The target was the ribonuclease P protein component from Alphaproteobacteria.

Target sequence: MCSTLGDKNQSISSLKNRADFLRLNKSGKKWIAKNLIIQADEGTGEGRLRYGITVTKKTYKSAVKRNRIKRRLRALANDILKNKAIKNKDYVLIGRPSTLDAPYQTLEKDLIWCLKRMECHA

Starting minibinder sequence: QLFGALDRAEAELILQQFAEYRRERPEPVPDIRRWFRSALREYYDLSDEQEAEFMAMFDRRMNQ

In silico complex, binder last:
């Protein structure tokens, strides 16, 4: 039981700098699906996948709803980006209003579809 | 706004992406026009004139 927590952090880490988020906003590699948006750009060259999550107040004013979307997108990143996305790239998952309640399998399909269209599926 | 200003070239790309999404992932969206408009409003700084222009682009492409 104690071996599963380490796997979560071995191949991915978080984007934390505002400058990285702003750079990704300019990248031109973005894809808008019904239930989420993804951005991608080249990483730092360290071989790691980094990701960030953005849910704006314009999506929902309620912090509770925004936090629920963030939690769902973090789970999605750990399930899909960690296992199926090309490494040494930076990604941002962006919540849409429907991210709140869409079936999780639908979010998975949307993200995989986006990764394939962006040629970032491993 | 998350992405800032929206120019015509980016609007056309988004519209193409959405058309491809709908064709390949045909989960019903009861009001797809409203979904597209909300994506523009949520993510971009748009004047009323730009919004009207981009929704006309949507209508020509998606409702044919």
């Amino acid at each position: 039981m104690c071996s599963t927590l380490g796997d979560k952090n071995q191949s991915i880490s978080s984007l934390k700098n505002r400058a990285d988020f702003l750079r990704l906003n300019k990248s031109g590699k973005k894809w808008i699906a019904k239930n989420l948006i993804i951005q991608a750009d080249e990483g730092t060259g360290e071989g790691r996948l980094r990701y960030g999550i953005t849910v704006t107040k314009k999506t929902y004013k309620s912090a509770v709803k925004r936090n629920r979307i963030k939690r769902r997108l973090r789970a999605l990143a750990n399930d899909i980006l960690k296992n199926k996305a090309i490494k040494n790239k930076d990604y941002v998952l962006i919540g849409r209003p429907s991210t709140l309640d869409a079936p999780y399998q639908t979010l998975e399909k949307d993200l995989i579809w986006c990764l394939k269209r962006m040629e970032c599926h491993a | 706004q998350l992405f800032g200003a929206l120019d015509r070239a980016e609007a056309e790309l988004i519209l193409q992406q959405f058309a491809e999404y709908r064709r390949e992932r045909p989960e019903p969206v009861p009001d797809i026009r409203r979904w597209f408009r909300s994506a523009l409003r949520e993510y971009y700084d748009l004047s009323d004139e730009q919004e009207a222009e981009f929704m006309a682009m949507f209508d020509r492409r998606m409702n044919q």

Every structure and outcome described here came from computational prediction, and none was measured in a laboratory.

## Mutant 1: positions 17 and 25

Under the binder substitutions Gln17Ala and Arg25Glu, the interface with the target was predicted to become weaker, and no reliable pose emerged. In the starting design, Gln17 on helix 1 hydrogen-bonded to the backbone of the target's Lys30 and rested against Trp31. Alanine had no side-chain amide to keep that bond, which may have outweighed any benefit of reversing the charge of Arg25, a loop residue near the target's Lys109.

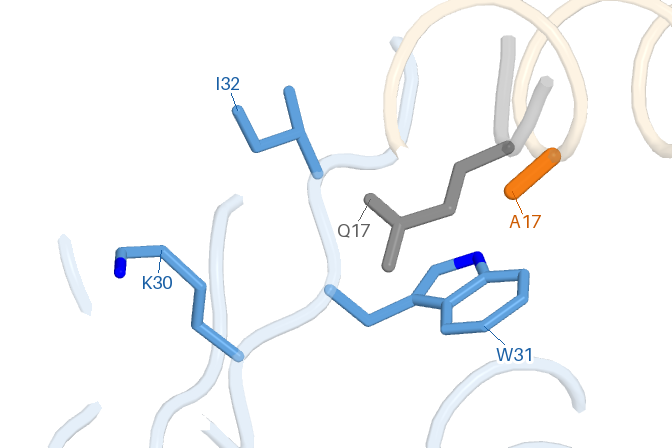
Gln17Ala is overlaid on the earlier pose near Lys30, Trp31 and Ile32, with the old side chain gray, the new one orange and target residues blue. Here and below, any dashes link polar atoms that lie close in one sampled model; the description keeps to bonds found in a majority of the models.

## Mutant 2: positions 3 and 42

Following Phe3Trp and Glu42Asn, predicted binding was reduced, and the binder could not be placed with confidence. Phe3, in the N-terminal loop, had nestled among the target's Lys30, Ile37, Gln39 and Ile94, while Glu42 on helix 2 lay against Pro97. Tryptophan may have been too bulky for the first site, though the substitutions were not tested separately.

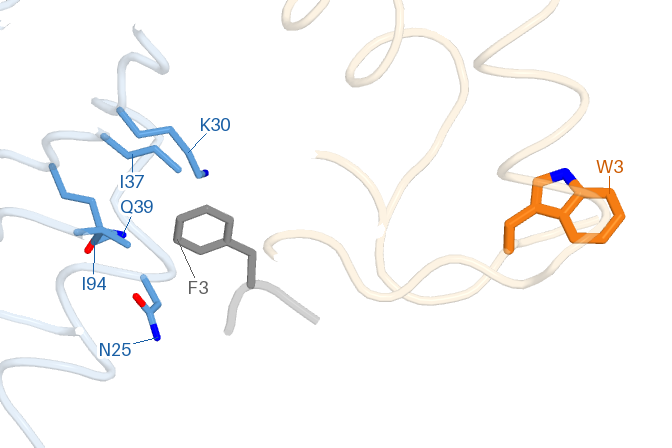
Phe3Trp is overlaid on the earlier pose among the target's Lys30, Ile37, Gln39 and Ile94.

## Mutant 3: positions 10 and 42

The pair Glu10Tyr and Glu42Trp weakened predicted affinity and left the pose uncertain. Tyrosine could not reproduce the salt bridge between Glu10, on helix 1, and the target's Lys30, and tryptophan put a large ring where Glu42 had met the target's Pro97. Both removed negative charge facing a basic protein, a possible reason for the decline.

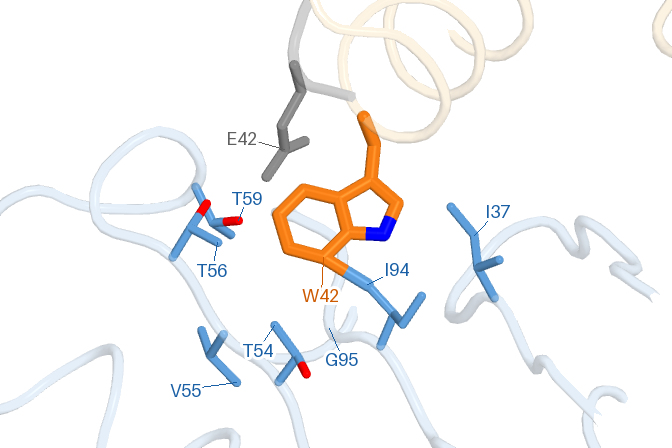
Glu42Trp is shown with the target's Ile37, Thr56, Thr59 and Ile94.

## Mutant 4: positions 24 and 25

Under Glu24Asp and Arg25Phe, the modelled interface became stronger, and this mutant became the incumbent. Asp24, on helix 1, exchanged glutamate's salt bridge with the target's Arg117 for a hydrogen bond and packing with Trp113. Phe25 also settled against that tryptophan, and the like-charge pairing with the target's Lys109 disappeared. Covering an aromatic surface while relieving repulsion plausibly explained the gain.

Elsewhere, the binder's Leu2 reached the target's Asn25, while Gln17 bonded to the backbone of the target's Ile32 and Phe18 leaned on that residue.

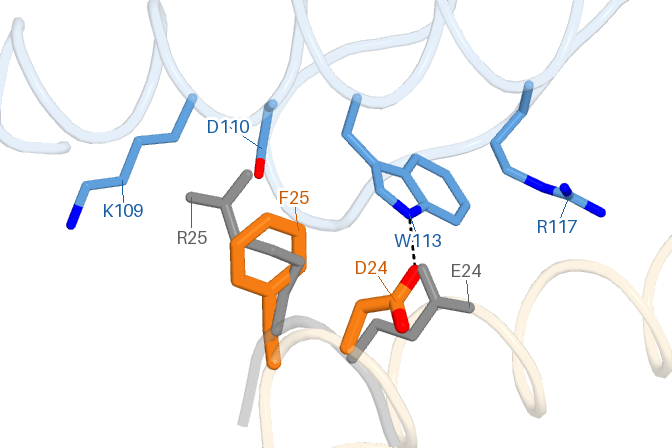
Arg25Phe and Glu24Asp are shown with the target's Lys109, Asp110, Trp113 and Arg117.

## Mutant 5: positions 3 and 38

Following Phe3Tyr and Ser38Asp, computed binding fell below the incumbent's. Tyr3 gave up phenylalanine's packing with the target's Lys30, Ile37 and Ile94, making only a backbone hydrogen bond to Asn25. The added hydroxyl probably suited that largely nonpolar site poorly. Asp38, on helix 2, merely grazed the target's Arg96, as serine had. The binder's Glu42 gained a salt bridge to that arginine, but Gln17 lost its bond to the target's Ile32 backbone.

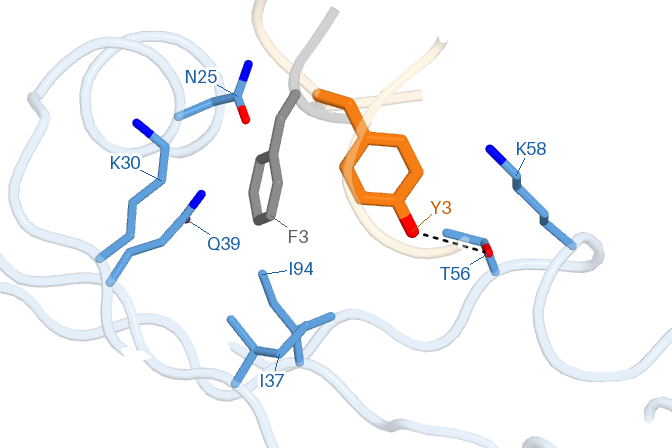
Phe3Tyr is shown with the target's Asn25, Lys30, Ile37 and Ile94.

## Mutant 6: positions 3 and 21

Together, Phe3Tyr and Tyr21Phe greatly weakened predicted affinity, leaving no dependable pose. Tyr21, on helix 1, had lain against the target's Ala33, Lys34, Asp110 and Trp113 and hydrogen-bonded to Asp110. Phenylalanine kept the ring but lacked the hydroxyl for that bond. Since Phe3Tyr had cost less in mutant 5, the hydroxyl appeared to matter, although the comparison was indirect.

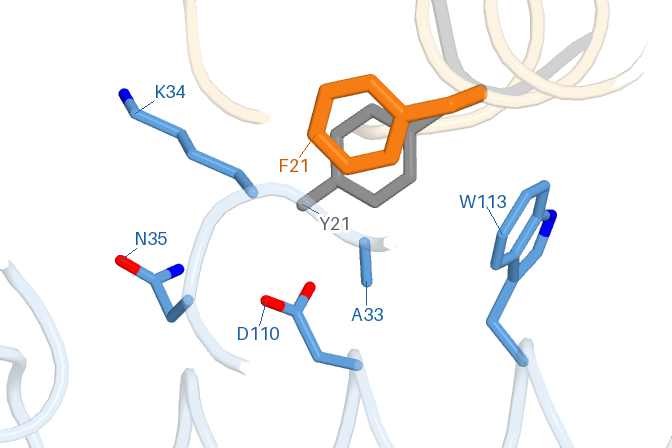
Tyr21Phe is overlaid on the earlier pose beside the target's Ala33, Lys34, Asp110 and Trp113.

## Mutant 7: positions 1 and 14

Under Gln1Ala and Ile14Phe, the interface was predicted to weaken. The terminal Gln1 had only brushed the target's Lys58, and alanine made no lasting contact. Phe14, on helix 1, met the target's Ile32 just as isoleucine had. However, the hydrogen bonds from the binder's Gln17 and Trp35 to the target's Ile32 and Arg96, respectively, disappeared, suggesting that the larger ring may have shifted the fit.

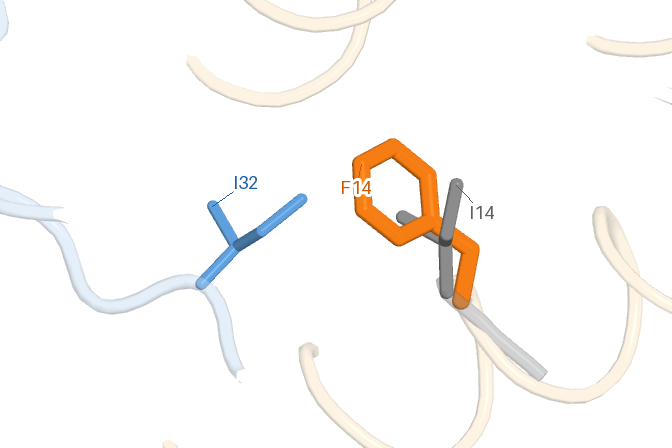
Ile14Phe is shown against the target's Ile32.

## Mutant 8: positions 2, 21 and 42

Following Leu2Asn, Tyr21Gln and Glu42Leu, predicted binding was sharply reduced and the placement became unreliable. Asparagine made position 2 polar where leucine had covered the target's Asn25, Thr54, Thr56 and Ile94. Glutamine removed the ring that had lain on the target's Trp113, and leucine could not replace Glu42's side-chain hydrogen bonding with the target's Thr59. Any of these could have contributed.

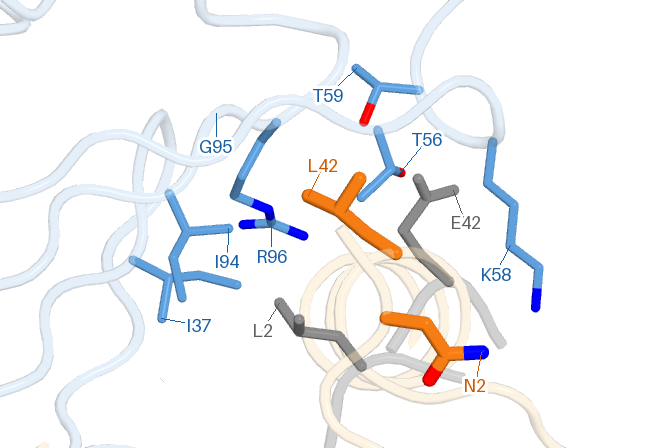
Glu42Leu and Leu2Asn are shown with the target's Thr56, Lys58, Thr59 and Ile94.

## Mutant 9: positions 1 and 35

The combination of Gln1Ser and Trp35Asn improved predicted affinity and was carried forward as the incumbent. Ser1 held no persistent contact. Trp35, on helix 2, had rested on the target's Lys34 and bonded to Arg96 through its backbone, whereas Asn35 hydrogen-bonded to Arg96 with its side chain. The binder's Glu27 now lay against the target's Lys34. A small polar residue may have suited this charged area better than an indole, though the gain belonged to the pair.

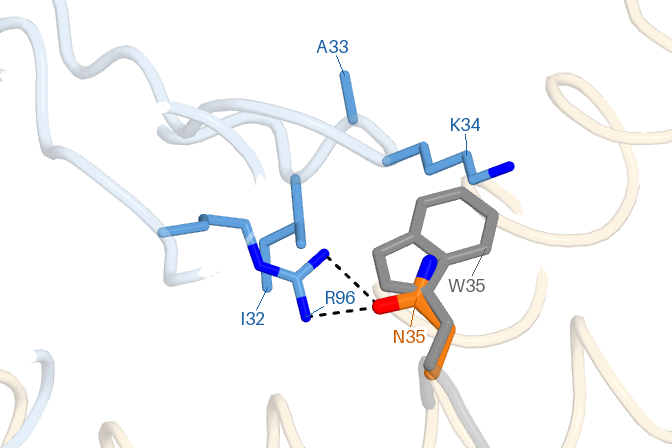
Trp35Asn is shown with the target's Ile32, Ala33, Lys34 and Arg96.

## Mutant 10: positions 27, 39 and 42

Under Glu27Arg, Ala39Glu and Glu42Ala, the modelled interface became much weaker, with no trustworthy pose. The loop residue Glu27 had formed a salt bridge with the target's Lys34, which arginine would be expected to repel. Ala39, on helix 2, had only skimmed the target's Ile32 and Arg96, so glutamate risked pressing a charge against the isoleucine. Glu42 had bonded to the target's Lys58 through its backbone, which alanine could in principle still do.

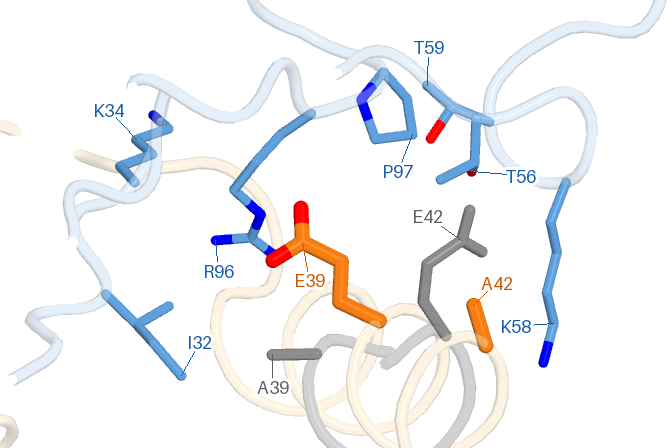
Ala39Glu and Glu42Ala are overlaid on the earlier pose near the target's Ile32, Lys58, Arg96 and Pro97.

## Mutant 11: positions 10 and 41

Following Glu10Asp and Arg41Val, predicted binding was essentially unaltered, and the incumbent stayed. The shorter Asp10 lost the salt bridge to the target's Lys30, suggesting that this bridge was dispensable unless the other substitution compensated. Val41, on helix 2, preserved arginine's hydrogen bond to the target's Lys58, which came from the binder's backbone.

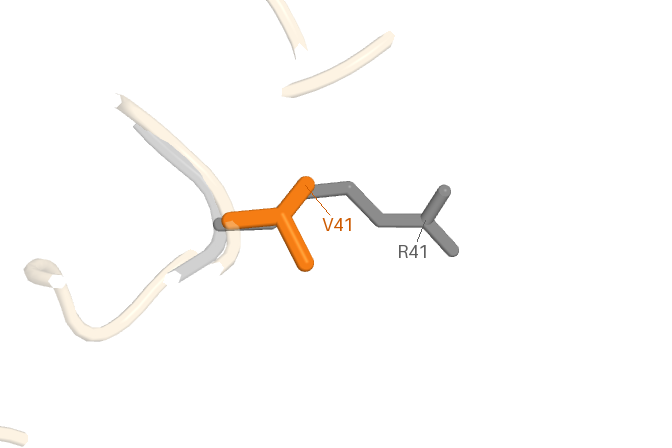
Arg41Val is shown with no target residue close enough to be drawn.

## Mutant 12: positions 18, 21 and 42

Phe18Trp, Tyr21Met and Glu42Asp together weakened predicted affinity severely. Trp18, on helix 1, stayed on the target's Ile32 and added a bond to its backbone, while Asp42 kept the bond to the target's Lys58 and reached Pro97. Met21 still touched the target's Ala33, Lys34 and Trp113 but lost Asp110 entirely. That loss seemed the likeliest cause, although the binder's Leu2 also left the target's Thr54.

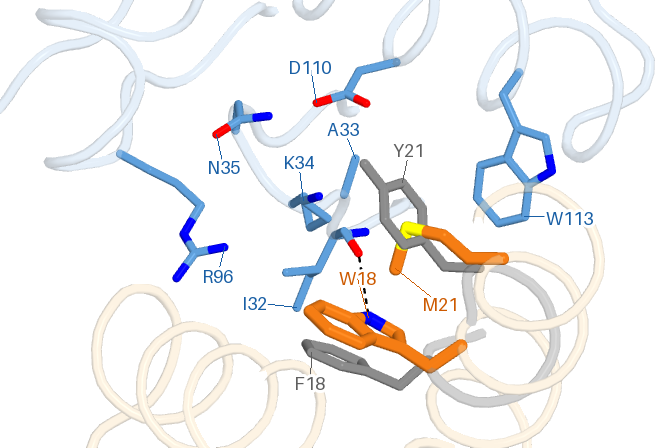
Tyr21Met and Phe18Trp are shown with the target's Ile32, Ala33, Asp110 and Trp113.

## Mutant 13: positions 10, 17 and 35

Under Glu10Ile, Gln17Tyr and Asn35Asp, the interface was predicted to become far weaker, and no credible pose remained. Gln17 had bonded to the backbone of both Lys30 and Ile32 along a target strand, an arrangement suited to an amide that both donates and accepts hydrogen bonds. Tyrosine probably could not match it. Isoleucine also ruled out the salt bridge to the target's Lys30, and whether aspartate suited the target's Arg96 could not be judged.

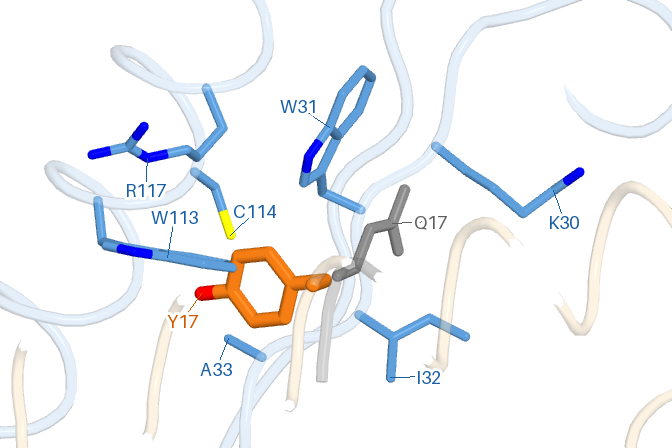
Gln17Tyr is overlaid on the earlier pose beside the target's Lys30, Trp31 and Ile32.

## Mutant 14: positions 25 and 43

Following Phe25Ile and Tyr43Trp, computed binding dropped steeply. Ile25 kept the target's Trp113 but no longer reached Lys109. Trp43, on helix 2, lost tyrosine's bond to the target's Gly95 backbone and spread from Ile37 onto Ile94 and Arg96. Meanwhile, the binder's Leu2, Gln17 and Tyr21 lost contacts with the target's Thr54, Ile32 and Lys34, respectively, so the bigger ring may have pushed the binder out of position.

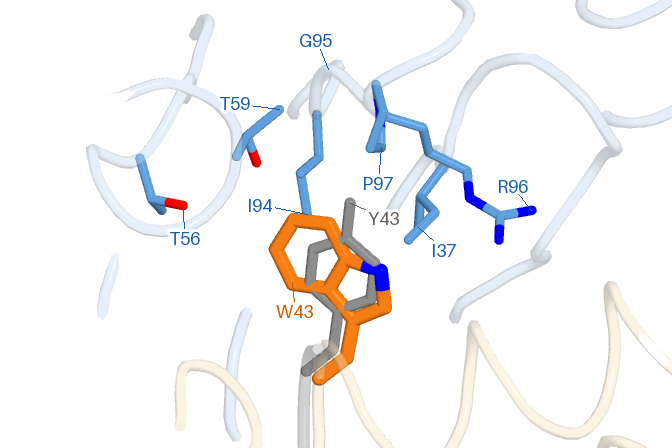
Tyr43Trp is shown with the target's Ile37, Ile94, Gly95 and Arg96.

## Mutant 15: positions 3, 27 and 35

The set of Phe3Leu, Glu27Ala and Asn35His greatly lowered predicted affinity. Leu3 abandoned phenylalanine's site for a backbone bond to the target's Asn25, and Ala27 lost the salt bridge to the target's Lys34. His35 touched that lysine and still bonded to the target's Arg96. The binder's Tyr43 shifted from the target's Gly95 toward Lys30 and Gln39, possibly into vacated space. Lost packing and charge pairing seemed to outweigh the new contacts.

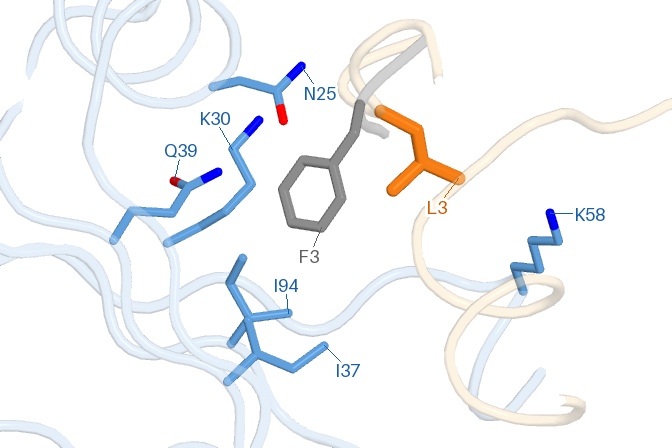
Phe3Leu is shown with the target's Asn25, Lys30, Ile37, Gln39 and Ile94.

## Mutant 16: positions 3, 25 and 39

Under Phe3Ser, Phe25Tyr and Ala39Gly, the modelled interface weakened greatly. Ser3 left phenylalanine's site and scarcely reached the target's Asn25, probably the main loss. Tyr25 preserved the packing on the target's Lys109 and Trp113. Gly39 remained marginal at the interface, though glycine can destabilize a helix. The binder's Tyr21 also lost packing with the target's Ala33 and Asp110, and new polar contacts to the target's Arg96 did not compensate.

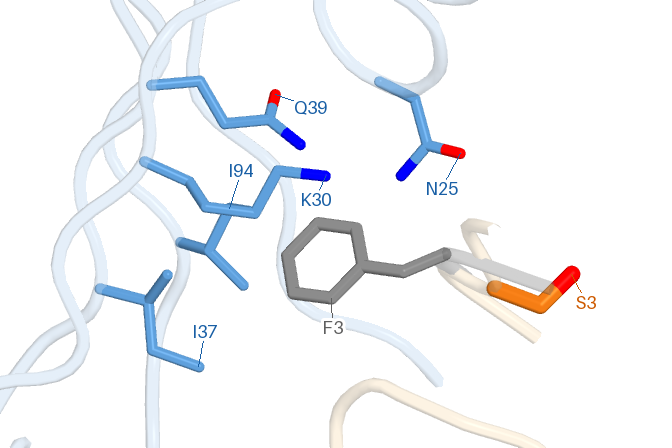
Phe3Ser is shown with the target's Asn25, Lys30, Ile37, Gln39 and Ile94.

## Mutant 17: positions 3 and 17

Following Phe3Ile and Gln17Glu, predicted binding was greatly reduced, and the pose was unresolved. Isoleucine was hydrophobic but lacked the flat ring that had fitted beside the target's Ile37 and Ile94. Glutamate matched glutamine's shape but could not donate a hydrogen bond to the target's backbone. Either mismatch could have been responsible.

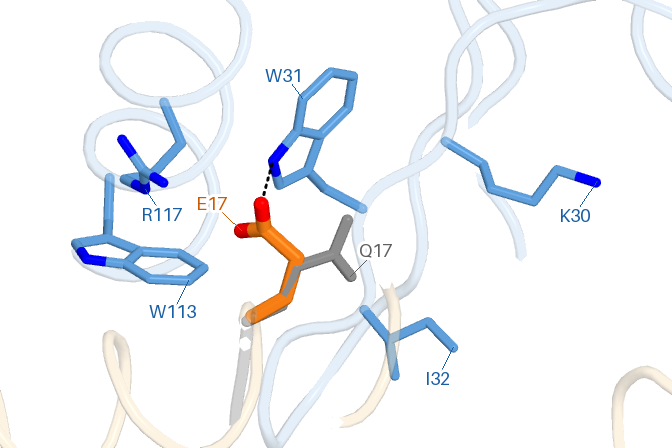
Gln17Glu is overlaid on the earlier pose near the target's Lys30, Trp31 and Ile32.

## Mutant 18: positions 13, 39 and 43

Leu13Val, Ala39Val and Tyr43Phe together improved predicted affinity, giving a new incumbent. Position 13, on helix 1, made no sustained contact before or after. Val39 packed against the target's Ile32, which alanine had hardly reached. Phe43 gave up the bond to the target's Gly95 backbone but contacted Ile37, Ile94 and Arg96. Trp43 had touched the same residues in mutant 14, so a closer nonpolar fit, rather than those contacts alone, may have helped. The binder's Ser1 and Ser38 also gained hydrogen bonds to the target's Lys58 and Arg96, respectively.

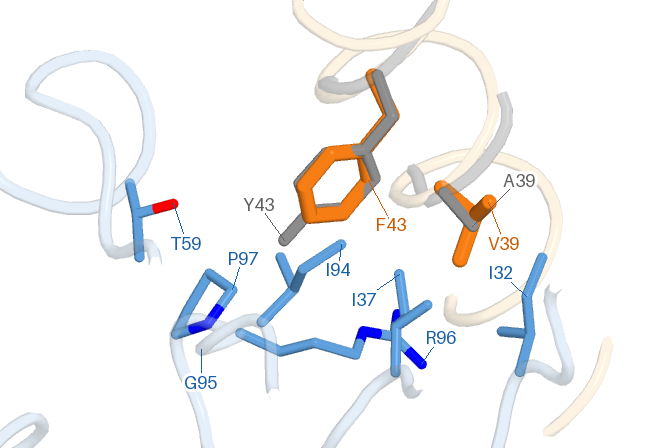
Tyr43Phe and Ala39Val are shown with the target's Ile32, Ile37, Ile94 and Arg96.

## The resulting design and the target's preferences

Mutant 18 was the best overall, with a confidently modelled interface and far better predicted binding than the starting design. It carried Gln1Ser, Leu13Val, Glu24Asp, Arg25Phe, Trp35Asn, Ala39Val and Tyr43Phe.

Final sequence: SLFGALDRAEAEVILQQFAEYRRDFPEPVPDIRRNFRSVLREFYDLSDEQEAEFMAMFDRRMNQ

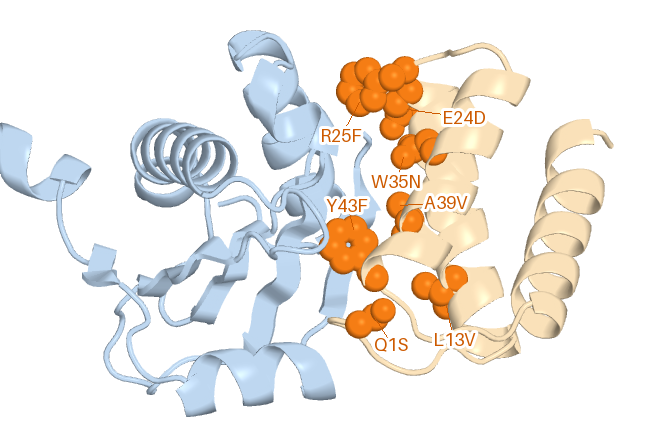
The final complex is shown with the target pale blue, the binder pale orange and side chains that differ from the start as orange spheres.

Because substitutions always came in groups, preferences at single positions remained inferences. The predictions favored nonpolar cover on the target's strands: the binder's Leu2, Phe3 and Phe43 around the target's Ile94, with both rings also on Ile37, and the binder's Ile14, Phe18 and Val39 on the target's Ile32. On the target's helix, they favored Asp24 and Phe25 from the binder against Trp113, with Asp24 again reaching Arg117 in the final model.

The favored polar anchors were an amide at binder position 17 for the target's backbone, and a tyrosine at 21, its ring on the target's Trp113 and its hydroxyl at Asp110. An acid at 27 suited the target's Lys34, and small polar residues at 35 and 38 suited Arg96. Positions 10 and 41 tolerated a conservative acid swap and a valine when tried together.

The predictions argued against replacing the binder's Phe3, Gln17 or Tyr21, even with close relatives, since every mutant that did so fared worse. The same held, less informatively, for Glu42. They also disfavored mutants that added bulk at 14 or 43, or that placed arginine beside the target's Lys34 or Lys109.